# Swapping side chains on a minibinder for a DUF3846 protein

The target is a DUF3846 domain-containing protein from Micrococcaceae.

Target sequence: MIRKCIALVVPARLGEDVTARSLDVRYGTLQALYGPRDCIVRGDWQAYLRADNGGNLGPNLRAMQLLHETGLYLPEVAGNALFLGSTEHGWATDAPEHLIRLAERLFDMRLVAVELV

Starting binder: MKKEEVKLIVLKLLKEAGSKSAKEIKKEIKEILKKLDYKSKYLKKAIERAFKYDKNPSNKDLQQIASFLARLLA

The predicted pose of the binder on its target:
Amino acid sequence: MIRKCIALVVPARLGEDVTARSLDVRYGTLQALYGPRDCIVRGDWQAYLRADNGGNLGPNLRAMQLLHETGLYLPEVAGNALFLGSTEHGWATDAPEHLIRLAERLFDMRLVAVELV
Amino acid sequence: MKKEEVKLIVLKLLKEAGSKSAKEIKKEIKEILKKLDYKSKYLKKAIERAFKYDKNPSNKDLQQIASFLARLLA
């Protein structure tokens, strides 16, 4: 069964927009789409970070800024980042509004959920 | 240089960024990075690596980097 959640997508390349997108969050689908992953769980949200060899993807300064503002100190985040909500049982759900609003403030933009075709 | 002084330099850059070229802003950010203390070495490295991967960032992108710096110095 397909389960879609609104995700905050933060690309590593500065020229690519931060977006809020509806994504299929079934267990195997996220792993297939984002490959090897570092996952961070923080209260009502979780982040999927691409751990890479550093040679193919640059640092993700916007993801670093967002994580820093939530109180998390990471040495470097490389590659594209995906932020989702967490239920009390750890399941992925829609990114919480406070995280979307924080991204809007940090990146001076308005985020409206975008359905991918 | 004192943290407060560096922060004021970054805030001034942010106020003036709309009237500056991307090349000018990038140069000023690089000069600011030289003034950071050793506790900020990790951030300096990340921003320098970002410039290596995106050699022609837009004015808006550079303002986001400067805003990030101002928040870290607060």
């Amino acid at each position: 069964m397909i389960r879609k959640c609104i995700a905050l997508v933060v690309p590593a390349r500065l020229g690519e927009d931060v977006t809020a997108r509806s994504l299929d969050v079934r267990y195997g689908t996220l792993q297939a789409l984002y490959g090897p992953r570092d996952c961070i769980v923080r209260g009502d949200w979780q982040a999927y970070l691409r751990a890479d060899n550093g040679g193919n993807l640059g640092p993700n300064l916007r993801a670093m800024q967002l994580l820093h503002e939530t109180g998390l100190y990471l040495p470097e985040v490389a590659g594209n980042a995906l932020f989702l909500g967490s239920t009390e049982h750890g399941w992925a759900t829609d990114a919480p509004e406070h995280l979307i609003r924080l991204a809007e403030r940090l990146f001076d933009m308005r985020l409206v959920a975008v359905e991918l075709v | 240089m004192k943290k407060e002084e560096v922060k004021l330099i970054v805030l001034k850059l942010l106020k003036e960024a709309g009237s500056k070229s991307a090349k000018e802003i990038k140069k000023e950010i690089k000069e600011i990075l030289k003034k950071l203390d050793y506790k900020s070495k990790y951030l300096k490295k990340a921003i320098e690596r970002a410039f290596k991967y995106d050699k022609n960032p837009s004015n808006k992108d550079l303002q986001q980097i400067a805003s990030f710096l101002a928040r870290l110095l607060a």

Every structure and outcome described here is computed, and none has been measured.

## Step 1: S67E

The binder's S67, on helix 4, only grazes target Q65. With glutamate in its place, the design scores above the start and becomes the running best. E67 also just brushes Q65, but binder R49 gains a salt bridge to target D52, and the packing along helix 4 rearranges. The benefit may be indirect, perhaps because glutamate favors a helix more than serine does.

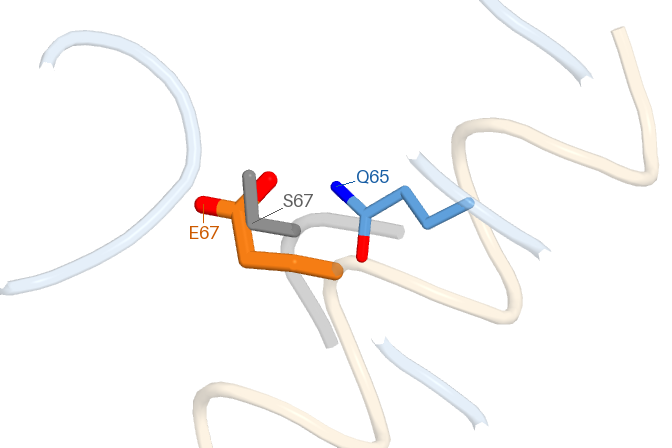
S67E beside target Q65, with the old side chain in gray, the new one in orange and the target in blue. Throughout, dashed lines are the polar contacts of just the one model drawn; some don't hold up in repeat predictions, and the text doesn't count them.

## Step 2: L72I

Further along helix 4, L72 rests against target Q65 and H68. Swapping it for isoleucine greatly reduces predicted binding. I72 keeps only H68, and binder Q64 loses its contacts with target R62 and Q65. Since the two side chains are the same size, the likely trouble is isoleucine's branch next to the backbone.

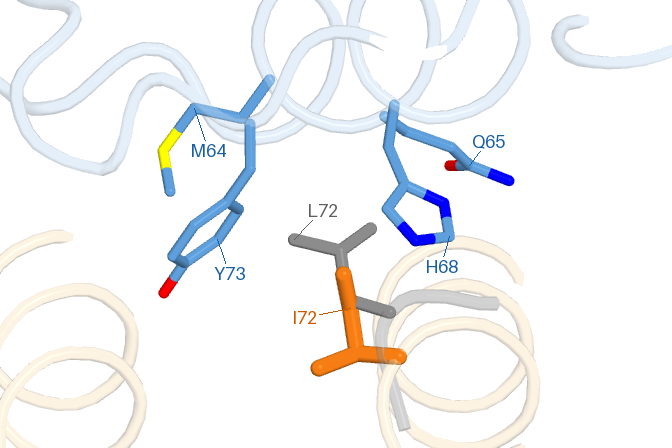
L72I with target M64, Q65, H68 and Y73.

## Step 3: E67T

The binder's new E67, in glancing contact with target Q65, becomes threonine. This design scores far below the running best. T67 has no stable partner, and binder Q64, R71 and L72 all lose contacts with Q65. Threonine is a poorer helix former and may unsettle this stretch, so E67 stays.

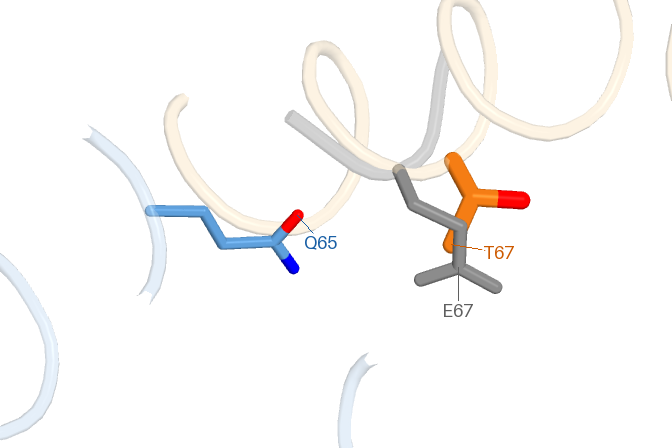
E67T near target Q65.

## Step 4: L72V

Valine replaces binder L72, which lies on target Q65 and H68. Predicted binding is reduced. V72 leaves both partners for target L74, and binder Q64 comes off target F107. A shorter side chain that branches early probably cannot fill leucine's place.

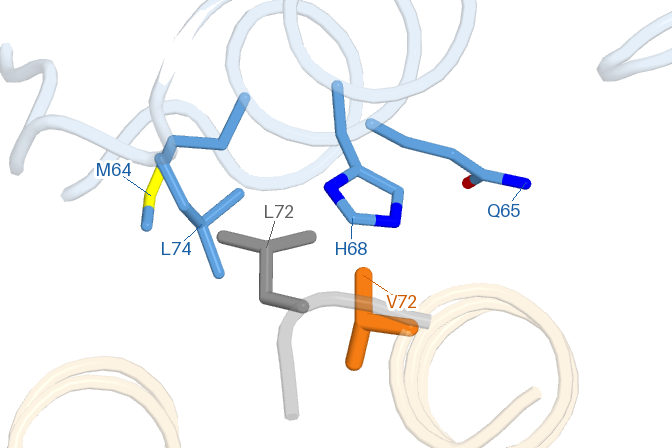
L72V among target M64, Q65, H68 and L74.

## Step 5: R49T

On the binder's helix 3, R49 pairs with target D52 and leans on target P59. Threonine here scores far below the running best. The binder can no longer be placed reliably, so there are no new contacts to read. Plausibly the site needs arginine's long reach and broad guanidinium group.

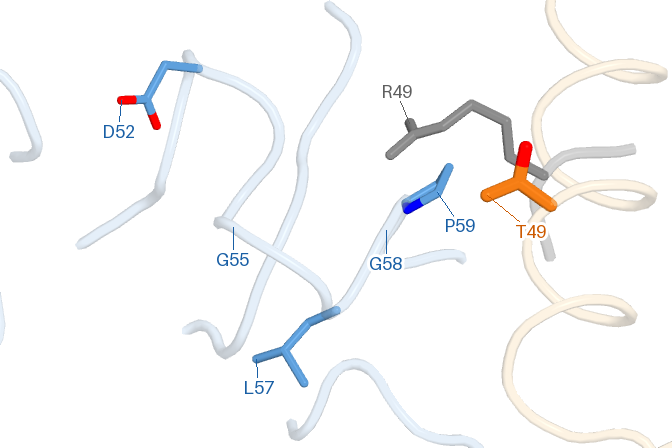
R49T with target D52, G55, L57, G58 and P59.

## Step 6: I65K

The binder's I65, on helix 4, makes a hydrophobic contact with target L14 and is swapped for lysine. Predicted binding is sharply reduced. K65 hardly meets L14, the binder shifts on the target, and binder D61 loses L14 as well. A charge is probably unwelcome against this leucine.

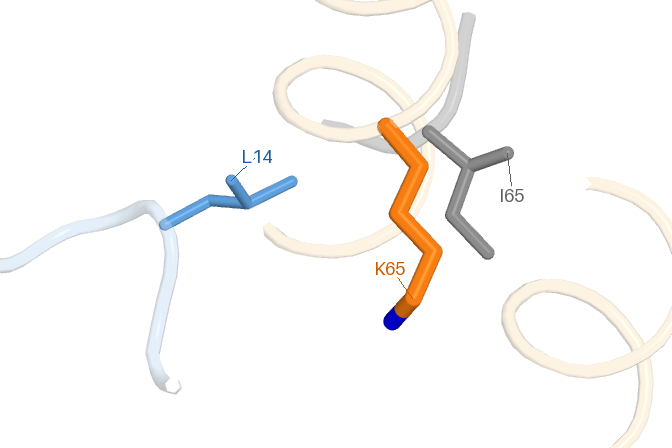
I65K beside target L14, with the old binder laid onto the new pose.

## Step 7: Y53A

Y53, on the binder's helix 3, lies against target loop residues R13 and G58. Cut back to alanine, it gives a design that scores far below the running best. No dependable binding arrangement emerges. The tyrosine likely spans two target loops in a way that a methyl group cannot.

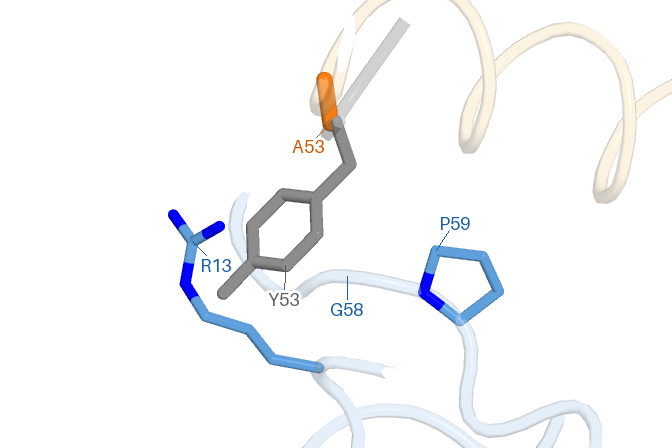
Y53A laid onto the earlier design's pose, with target R13, G58 and P59.

## Step 8: L72Q

Glutamine takes the place of binder L72 against target Q65 and H68. The result is a large reduction in predicted binding. Q72 instead hydrogen-bonds to the backbone of target L106, while binder R49 loses its salt bridge and binder Y53 leaves target R13. The new polar bond seems a poor trade for leucine's nonpolar packing.

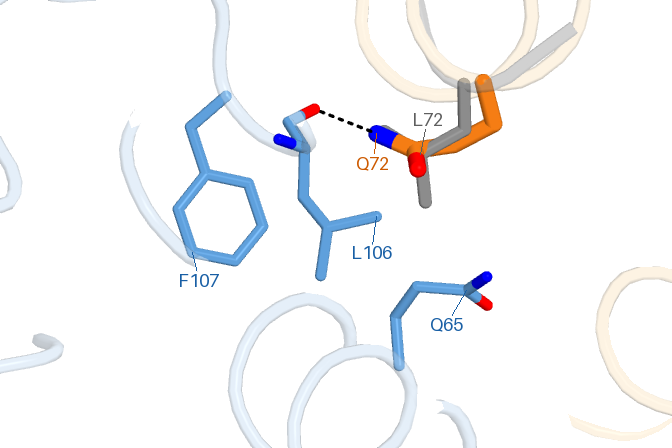
L72Q with target Q65, L106 and F107, the old binder laid onto the new pose.

## Step 9: R71L

R71, on the binder's helix 4, touches target Q65, forms a salt bridge with E69 and has a backbone hydrogen bond with H68. With leucine there, the design scores far below the running best. Its position on the target becomes uncertain. Leucine cannot pair with E69, which may be part of the cost.

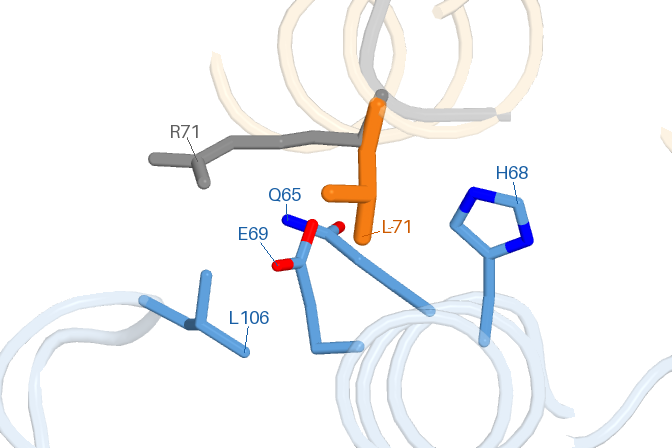
R71L laid onto the earlier design's pose, with target Q65, H68, E69 and L106.

## Step 10: R71K

The same binder arginine becomes lysine, keeping a positive charge opposite target E69. Predicted binding is again greatly reduced, and again the complex has no well-defined arrangement. Charge alone is apparently insufficient. The site probably depends on arginine's extra length and its flat, hydrogen-bonding tip.

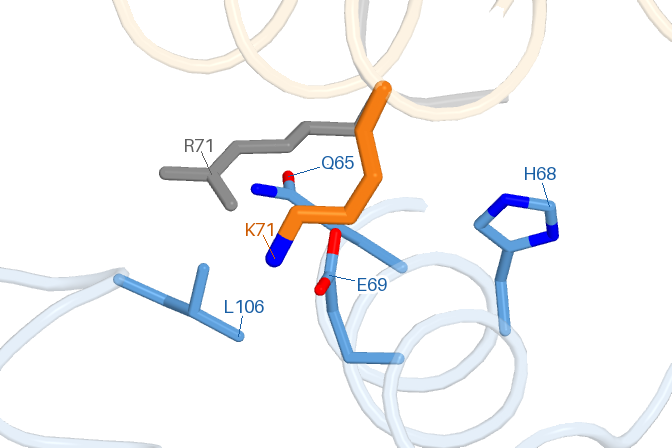
R71K laid onto the earlier design's pose, with target Q65, H68, E69 and L106.

## Step 11: K60N

The binder's K60, on helix 4, lies against target D108 in a salt bridge. The swap to asparagine scores far below the running best and leaves the binder without a convincing placement. Short and neutral, asparagine presumably cannot replace that ion pair.

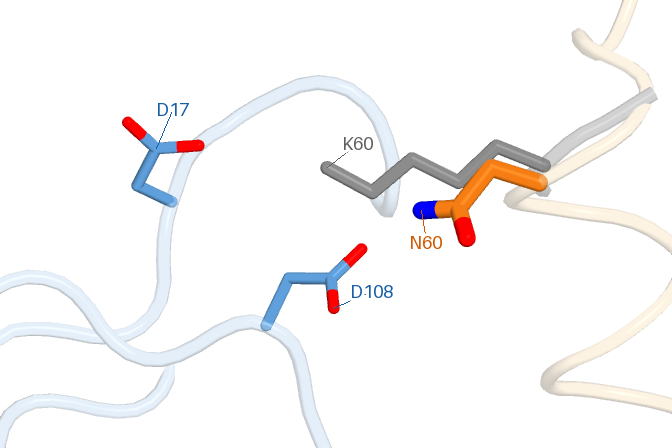
K60N laid onto the earlier design's pose, with target D17 and D108.

## Step 12: A50N

A50, on the binder's helix 3, sits against target L61 and is swapped for asparagine. Predicted binding is improved, making S67E/A50N the running best. N50 still touches L61, and binder Y53 gains a backbone hydrogen bond with target R13. The larger residue may seat helix 3 a little differently, though its own contacts do not explain the gain.

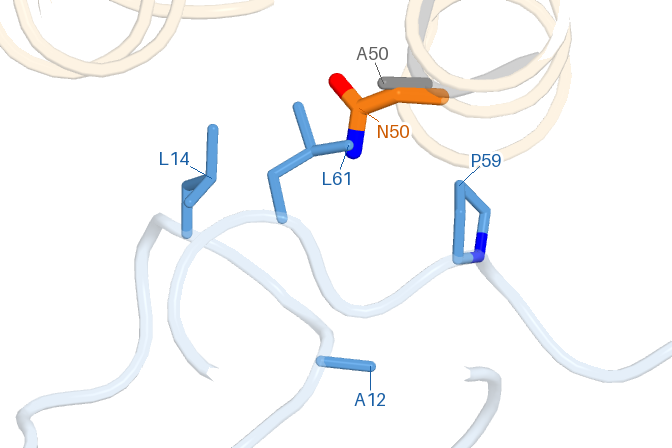
A50N with target A12, L14, P59 and L61.

## Step 13: Q64M

The binder's Q64, on helix 4, contacts target R62 and F107 and hydrogen-bonds to target Q65. Methionine in this position scores far below the new running best. M64 retains only R62, binder Y53 loses its new hydrogen bond, and binder R71 loses its salt bridge. Glutamine's amide likely helps keep the helix aligned on the target.

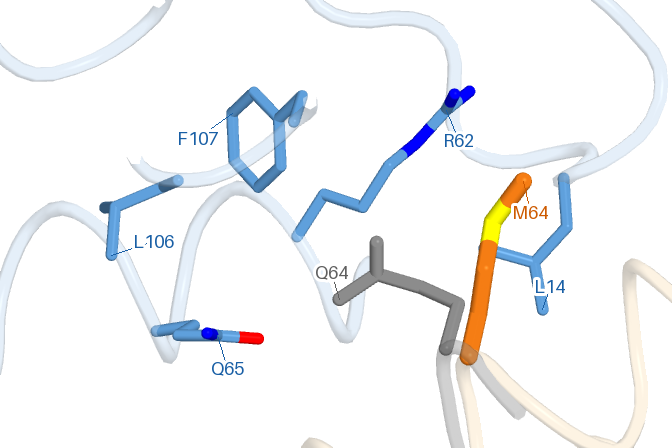
Q64M among target L14, R62, Q65, L106 and F107.

## Step 14: R49K

In the running best, binder R49 rests on target P59 and no longer shows the salt bridge to D52. Swapping it for lysine reduces predicted binding by a wide margin, and no trustworthy complex results. As neither lysine nor threonine substitutes, arginine's shape seems to matter beyond its charge.

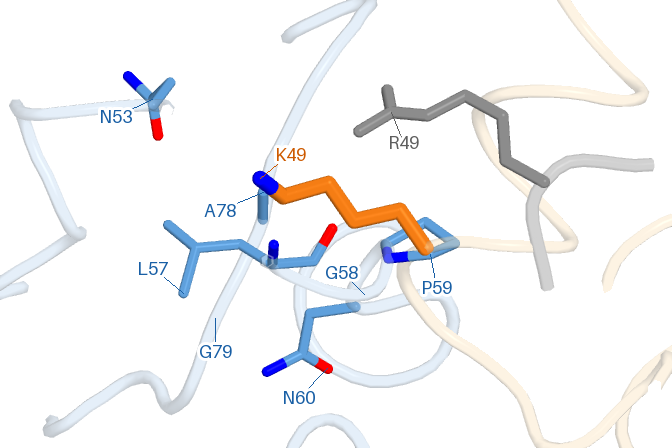
R49K laid onto the earlier design's pose, with target residues including L57, G58, P59 and N60.

## Step 15: L72M

Binder L72, still against target Q65 and H68, becomes methionine. Predicted binding is essentially unchanged, and leucine is kept. M72 holds on to H68, while binder Q64 loses its hydrogen bond to target Q65 at little apparent cost. Methionine probably passes because, like leucine, it is nonpolar and has no branch next to the backbone.

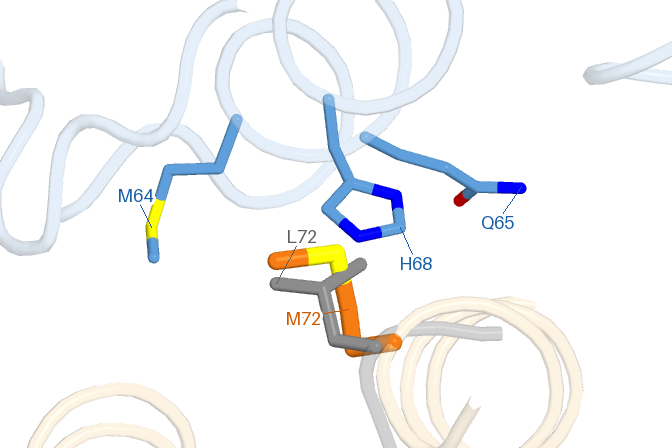
L72M with target M64, Q65 and H68.

## Step 16: D61E

D61, on the binder's helix 4, touches target L14 and is lengthened to glutamate. The design scores below the running best, so aspartate stays. E61 keeps L14 and adds a hydrogen bond to the backbone of target G15. These contacts do not account for the drop, although pinning down a more flexible side chain may carry a cost.

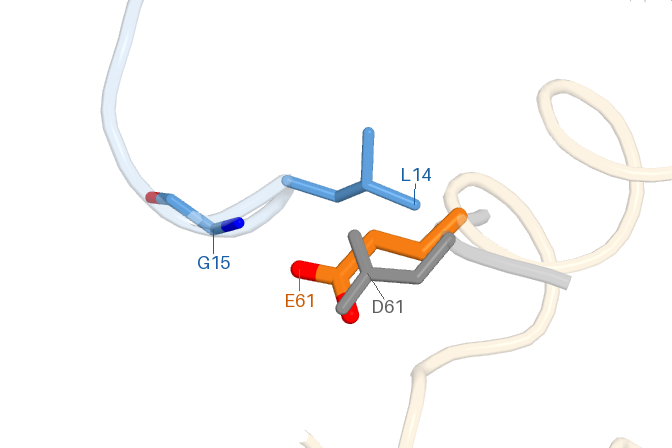
D61E beside target L14 and G15.

## The resulting design

The best design overall is S67E/A50N, which scores far above the start and has a confidently predicted interface.

Final binder: MKKEEVKLIVLKLLKEAGSKSAKEIKKEIKEILKKLDYKSKYLKKAIERNFKYDKNPSNKDLQQIAEFLARLLA

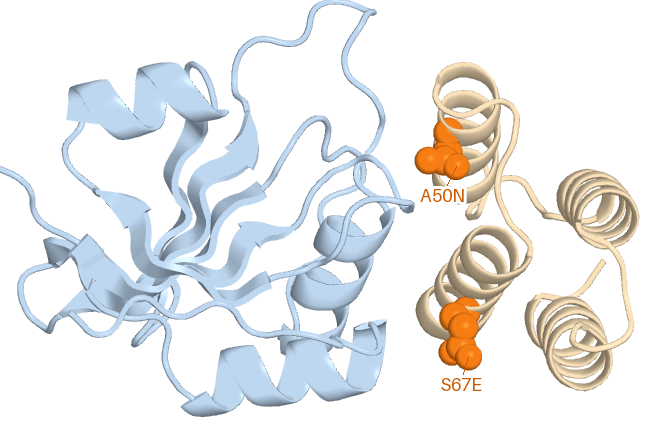
The whole final complex, with the target in pale blue, the binder in pale orange and the S67E/A50N side chains as orange spheres.

## What this target wants from a binder

On binder helix 3, the predictions favor arginine at 49 against target P59, asparagine over alanine at 50 against target L61, and tyrosine at 53 across target R13, L57 and G58.

On helix 4, they favor lysine at 60 and arginine at 71, paired with target D108 and E69 respectively, and glutamine at 64 among target R62, Q65 and F107. Target L14 is best met by aspartate at 61 and a hydrophobic residue at 65. Position 72 suits leucine or methionine against target H68, and 67 prefers glutamate despite making almost no contact. Binder Y42 on target P75 and binder F68 on target L61 and M64 complete the interface, but neither is swapped here.

The predictions argue against trimming the long side chains at 49, 53 and 60, treating lysine as a stand-in for either arginine, putting lysine at 65, or making 64 or 71 nonpolar. They also disfavor side chains that branch next to the backbone at 67 and 72. An extra hydrogen bond is no guarantee either: L72Q and D61E each add one to the target's backbone, and both reduce predicted binding.